The binder covered a surface of its target, a bacterial nucleotidyltransferase family protein, where charged helices and strands lay beside a patch rich in aromatic side chains. It was a helical minibinder of 63 residues. All structures and binding changes described here were computed, not measured.

Target sequence: MEYRLKEILENSENIKKILNRALSLQMPNWYLGAGCIAQTVWNSLHNFDSDTGINDFDLVYYDAEDISYESEDIYIRKSKELFKDISIPVEIRNQARVHLWYEKHFGLPIKQYKSVEEAIASWPTTSTTIGVKYNNNGEFVVCAPNGLNDLFEMIVRPNKVQITKEIYEGKVERWVKIWPKLKIISWEKEEI

Starting binder sequence: MFTPYDERRYDRMRRFAEAAKRRGDPEAAAFLEAIDEYRERGISFDAFRRAQGEPAHAYSQAF

Modelled complex:
């Protein structure tokens, strides 16, 4: 399934640009992840244009040695120039500082993540707990702690590690309007 | 004029600030007014975020 994921993502002009250029930012422990990965696969499975319904691309990284806003903003400024030919916003987030804003945003405190992989594992659904990158050797790397089966089966299942019913249902409400083949698992149920 | 992506990013940030207001965040009401003012003036979301600095960062950082 990883080779199938790679093939689908490489057919997206915007995803290709981001994956190929992101190395020049020199962000430590980075991935392209979350919604844009799942949505690109869902577009392929619906025969939609690859960027249908995608509102942003999430580039995440992990630097616990500098969790300042100012350090993150340097990468944000560089990314605006690097991706100026991509009309969909590319958003940069240091996963080592998420705990500093998570409670204000979602109403629940969390502890600092210990790695980018721990952050990925906390994301709202089993189909979006996915990060991809090219490493420094040009190899395609996948982080998918919940595997890729739910993604390719178009199953949306809550990942109850860190999120609330409200966060999950907010995501699902938007997604079902765009991708009608999605099979939604309710928060209360844990099977298809 | 700003793009449909600016409008969506303002909408998303506004929803999170409204939720924070309902939870009793004392800064949320003033932040909502800043969002509405900048949107009415047609200022891009990136320019808004830079003008607000770190406070906007707290409401704009979602996965």
């Amino acid at each position: 399934m990883e080779y199938r994921l790679k093939e689908i993502l490489e057919n997206s002009e915007n995803i290709k640009k981001i994956l190929n250029r992101a190395l020049s930012l020199q962000m430590p422990n980075w991935y392209l992840g979350a919604g844009c990965i799942a949505q690109t696969v869902w577009n392929s499975l619906h025969n939609f244009d690859s960027d249908t319904g995608i509102n942003d691309f999430d580039l995440v990284y992990y630097d616990a040695e500098d969790i300042s806003y100012e350090s993150e903003d340097i990468y944000i400024r560089k990314s605006k120039e690097l991706f100026k030919d991509i009309s969909i916003p590319v958003e940069i987030r240091n996963q080592a500082r998420v705990h500093l804003w998570y409670e204000k945003h979602f109403g629940l405190p969390i502890k600092q993540y210990k790695s980018v992989e721990e952050a990925i594992a906390s994301w709202p659904t089993t189909s979006t707990t996915i990060g991809v990158k090219y490493n420094n050797n040009g190899e395609f790397v996948v982080c998918a702690p919940n595997g890729l089966n739910d993604l390719f089966e178009m199953i949306v299942r809550p990942n109850k590690v860190q999120i609330t019913k409200e966060i999950y249902e907010g995501k699902v409400e938007r997604w079902v309007k765009i991708w009608p083949k999605l099979k939604i698992i309710s928060w209360e149920k844990e099977e298809i | 004029m700003f793009t449909p992506y600016d409008e969506r990013r303002y909408d998303r940030m506004r929803r999170f600030a409204e939720a924070a207001k309902r939870r009793g965040d004392p800064e949320a009401a003033a932040f909502l007014e800043a969002i509405d003012e900048y949107r009415e003036r047609g200022i891009s979301f990136d320019a808004f975020r830079r003008a607000q600095g770190e406070p906007a960062h707290a409401y704009s950082q979602a996965f």

Binder helix 1 reached from target N55 and P89 to F106, helix 3 faced target D73, R77 and K80, and helix 4 and the tail extended from target Y69 to the aromatic patch of W101, Y102 and F106. Each variant was compared with the parent sequence, the best binder at that point.

With R8M and E54I, the predicted binding outlook was strongly negative. In helix 1, R8 had hydrogen-bonded to target N55, while E54 in helix 4 had rested against target Y69 and formed a salt bridge with R97. Neither hydrophobic replacement could supply those polar interactions. The variant could not be placed reliably on the target, and the share of each edit was unresolved.

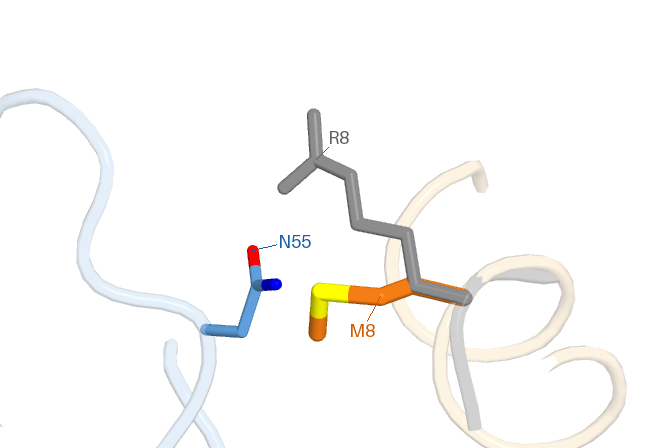
R8M near target N55, with the variant overlaid on the parent pose, the old side chain gray, the new one orange and target residues blue. Only one of the repeated predictions is pictured each time, with dashes for its possible hydrogen bonds; only those that persist from model to model count as bonds in the text.

Compared with the parent sequence, the binder carrying Y5R and R9Q showed a loss of predicted affinity. In helix 1, Y5 had lain against target N55, I88 and P89, and R9 had touched target P89 and paired with E91. Losing the ring or the salt bridge could have been responsible, but no dependable pose was available to distinguish them.

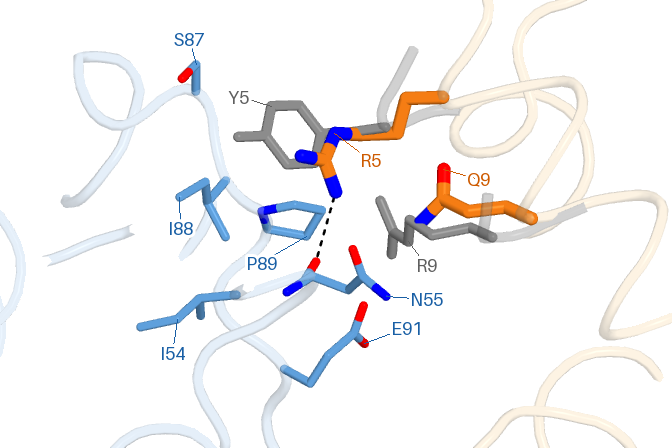
Y5R and R9Q with target N55, I88, P89 and E91.

Following R9W and R49L, the binder was expected to bind far less tightly. R49 in helix 3 had only grazed target I76, so the likelier cause was the exchange of R9, the partner of target E91, for a bulky neutral ring. The variant's position on the target was uncertain.

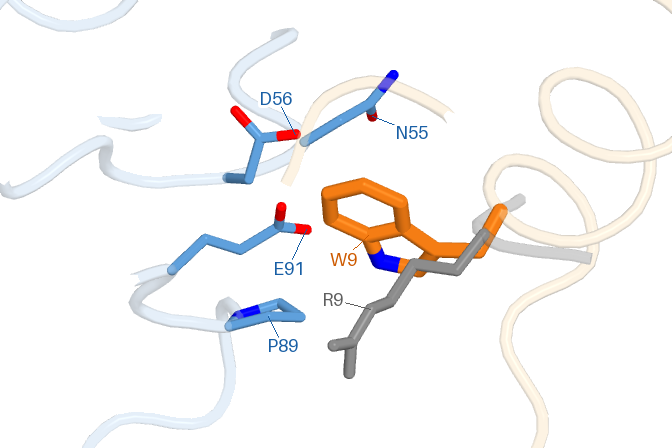
R9W overlaid on the parent pose, with target N55, D56, P89 and E91.

Under E27Q, A58I and F63I, modelled binding was better, and all three edits were carried forward. In helix 2, Q27 gave up a salt bridge with target K104, while I58 in helix 4 kept alanine's contacts with target K104 and H105. At the tail's end, I63 retained target Y102, F106 and a backbone hydrogen bond to K171, but traded W123, P124 and I163 for W101 and I167. Binder R12 also gained a salt bridge with target E91. A branched side chain may have suited the aromatic patch, though no edit was tested alone.

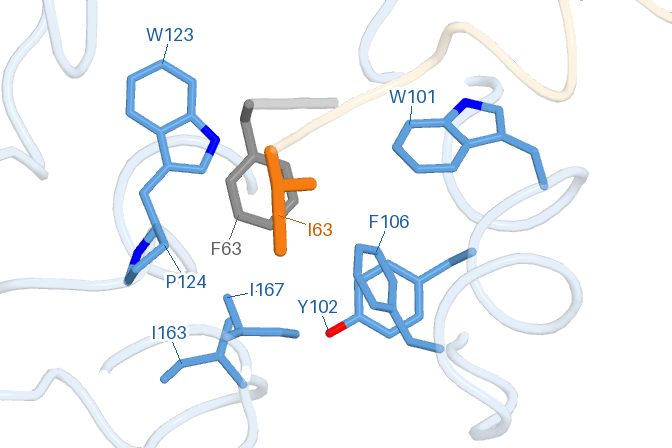
F63I among target W101, Y102, F106, W123 and I167.

For E54Y alone, the computed outlook was strongly negative, and no reliable complex emerged. Tyrosine could in principle have packed against target Y69, as glutamate had, but could not form the salt bridge with target R97. This suggested that the site favored a negative charge, a smaller side chain, or both.

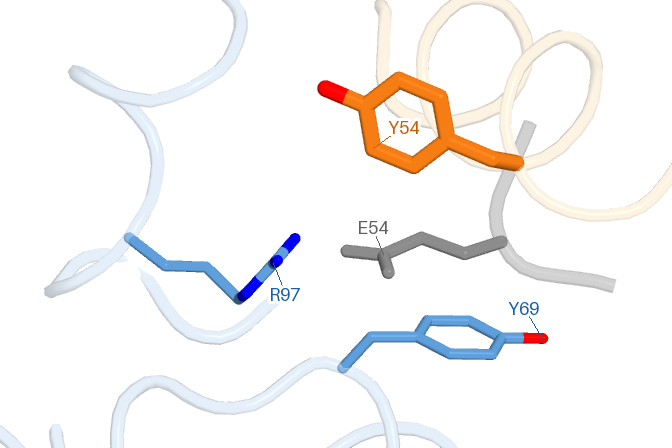
E54Y beside target Y69 and R97.

Relative to the parent sequence, R9Q with F16L brought a large loss of predicted affinity. Glutamine again removed the charge facing target E91, and leucine replaced a helix 1 ring that had lain against target H105 and F106. Reduced aromatic packing may have added to the cost, but the new contacts could not be established.

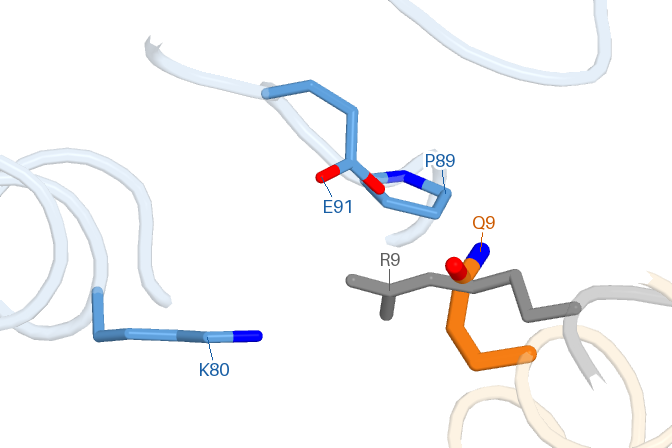
R9Q with target K80, P89 and E91.

After R8Q and R9K, the binder was predicted to bind much less tightly. Q8 lost the hydrogen bond to target N55 and scarcely reached it. K9 kept the salt bridge with target E91 but left P89, and binder Y5 lost its packing against target N55 and I88. Positive charge at position 9 was thus insufficient here, and the reach and hydrogen bonding of one or both arginines may have helped seat helix 1.

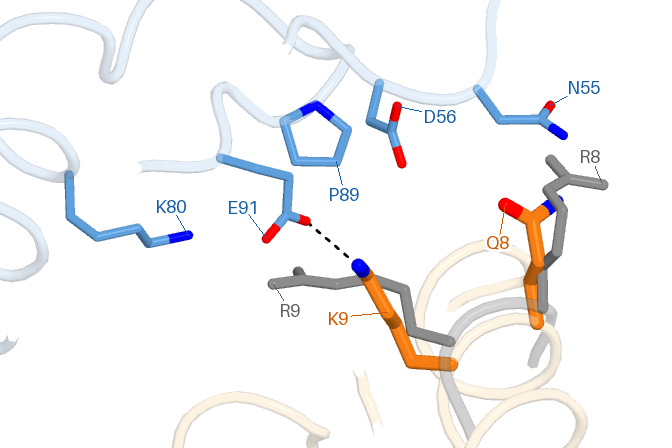
R8Q and R9K with target N55, D56, K80, P89 and E91.

With Y5N, S60Q and I63L, computed binding was far worse. The small, polar N5 only brushed target S87 and P89, where tyrosine had packed. L63 moved from the aromatic patch to target D58 and W123 and lost the backbone bond to K171, while binder F16 lost target F106. In helix 4, Q60 replaced a marginal contact with hydrogen bonds to target E91 and, through its backbone, R93 and H105. These apparently did not offset the lost packing.

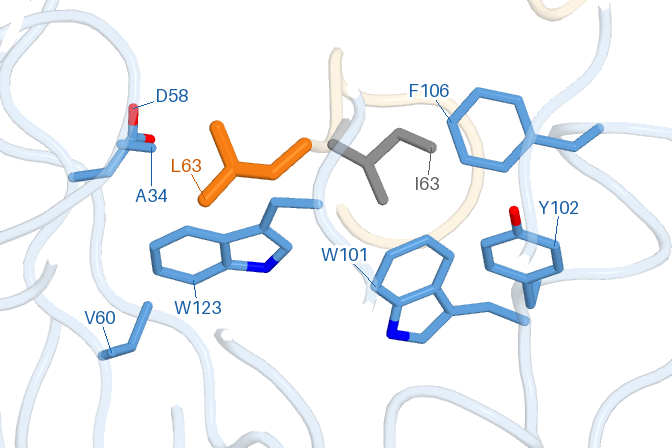
I63L with target D58, W101, Y102, F106 and W123.

The predicted outlook for R50E and Q61F was positive, and both edits entered the parent sequence. In helix 3, R50 had paired with target D73 but sat close to the like charge of R77, whereas E50 formed a salt bridge with that arginine. In the tail, Q61 had packed against target W101 and hydrogen-bonded to R93 and H105, all of which F61 touched only lightly in this model. Relief of repulsion at position 50 was a plausible contribution, but the edits were not separated.

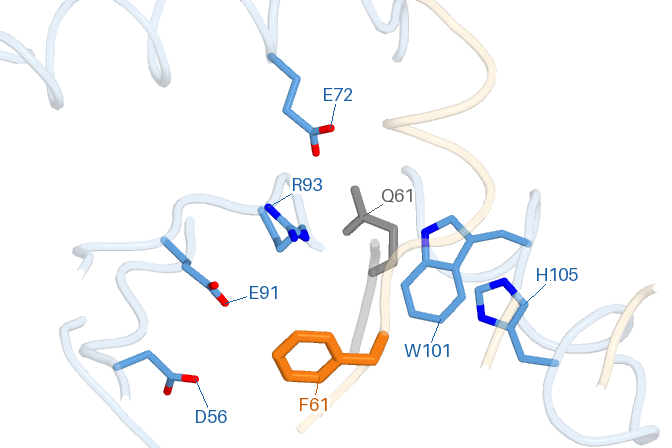
Q61F with target E91, R93, W101 and H105.

Against the parent sequence, the binder carrying A62E showed a gain in predicted affinity, and the edit was kept. In the tail, A62 had grazed target W101, and E62 made no lasting contact, so local contacts did not explain the gain. The effect may have been indirect: binder R49 gained a hydrogen bond to target Y69, binder H57 packed against target I76, and binder E54 regained its salt bridge with target R97, although binder R12 and R23 lost some contacts.

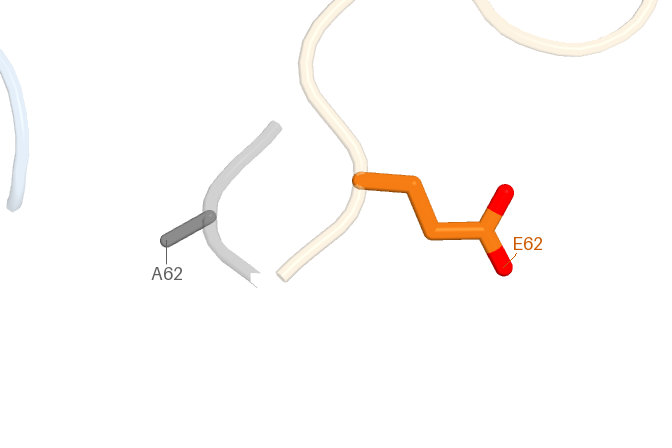
A62E, with the earlier binder overlaid on the new pose and no target residue near enough to draw.

Following R9M, the binder was expected to bind less tightly. Methionine kept neither the salt bridge with target E91 nor the packing against P89, and binder Y5 lost target N55, S87 and I88. This single edit suggested that arginine helped hold the start of helix 1 in place, despite the nearby positive charge of target K80.

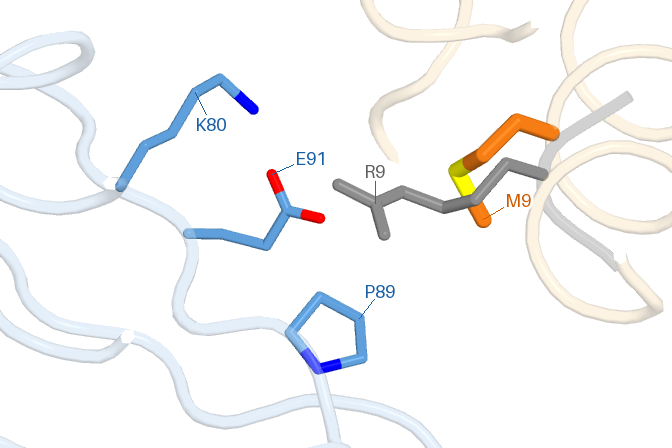
R9M with target K80, P89 and E91.

Under A20S, Q52L and F61Q, modelled binding was worse. Positions 20 in helix 1 and 52 in helix 3 made little or no contact before or after. In the parent sequence, F61 by now packed against target R93, W101 and F106, and of these Q61 kept only W101. Binder H57 also lost contacts with target I76, I92 and R93. The result fitted a preference for a ring at position 61 without isolating it.

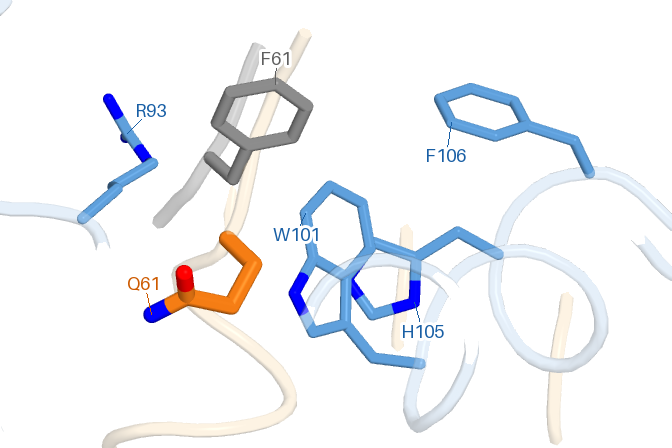
F61Q with target R93, W101, H105 and F106.

For E50Y, the predicted outlook was about neutral, and E50 was retained. Tyrosine still packed against target R77 but formed no salt bridge. That bridge therefore appeared replaceable, and any earlier benefit at this position may have come mainly from removing arginine.

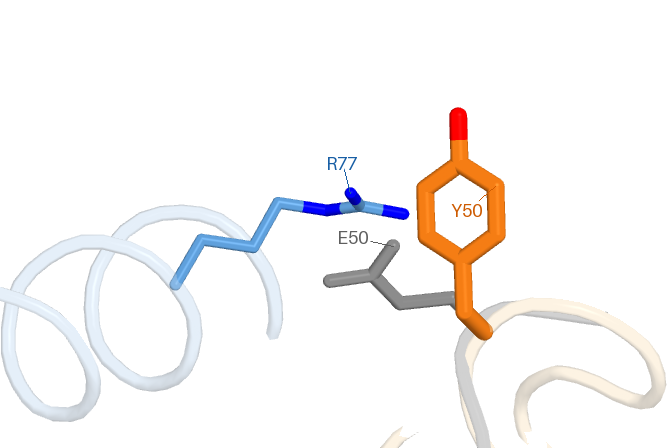
E50Y beside target R77.

Compared with the parent sequence, the variant with Y5F, E54Q and I63N showed a large loss of computed affinity and had no trustworthy pose. F5 removed the hydroxyl from the ring beside target P89, Q54 removed the charge facing target R97, and N63 put a polar amide where isoleucine had met target Y102, F106 and P124. Any of these could have contributed.

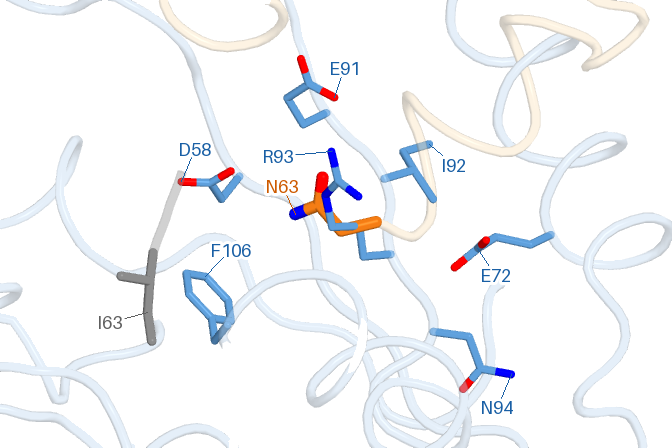
I63N overlaid on the parent pose, with target D58, E91, R93 and F106.

After D25W, R49I and E54I, the binder was predicted to bind far less tightly. Loop residue D25 had formed a salt bridge with target K104, as binder R49 had with target D73 and binder E54 with target R97. Hydrophobic replacements were probably poor partners for these charges, although the variant's placement was too uncertain to show how.

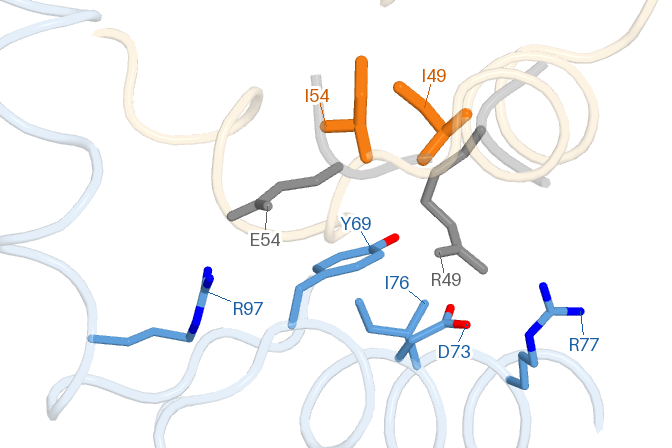
R49I and E54I overlaid on the parent pose, with target Y69, D73, I76, R77 and R97.

The best design combined E27Q, R50E, A58I, Q61F, A62E and F63I. Its complex was modelled with confidence, and its predicted binding was far better than that of the starting binder.

Final binder sequence: MFTPYDERRYDRMRRFAEAAKRRGDPQAAAFLEAIDEYRERGISFDAFREAQGEPAHIYSFEI

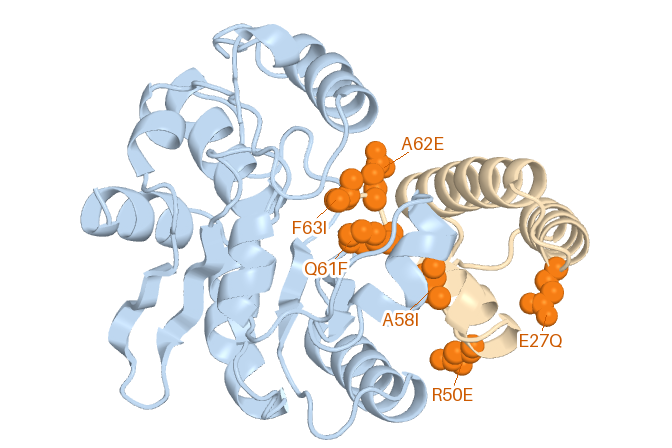
The final complex, with the target pale blue, the binder pale orange and side chains that differ from the start as orange spheres.

Overall, the predictions favored matched charges combined with hydrophobic packing. Single edits supported arginine at binder position 9, facing target E91, and glutamate at 54, facing target R97, as well as glutamate at 62, which lacked a direct partner. Combined edits and contacts pointed less firmly to rings at binder positions 5, 16 and 61, isoleucines at 58 and 63 beside the aromatic patch, arginines at 8, 12 and 49, aspartates at 25 and 46, and a hydrogen-bonding histidine at 57. Position 50, beside target R77, accepted glutamate or tyrosine, and arginine seemed less suitable there. The predictions disfavored every variant that replaced binder R9 or E54, along with those that put asparagine at the packing positions 5 or 63.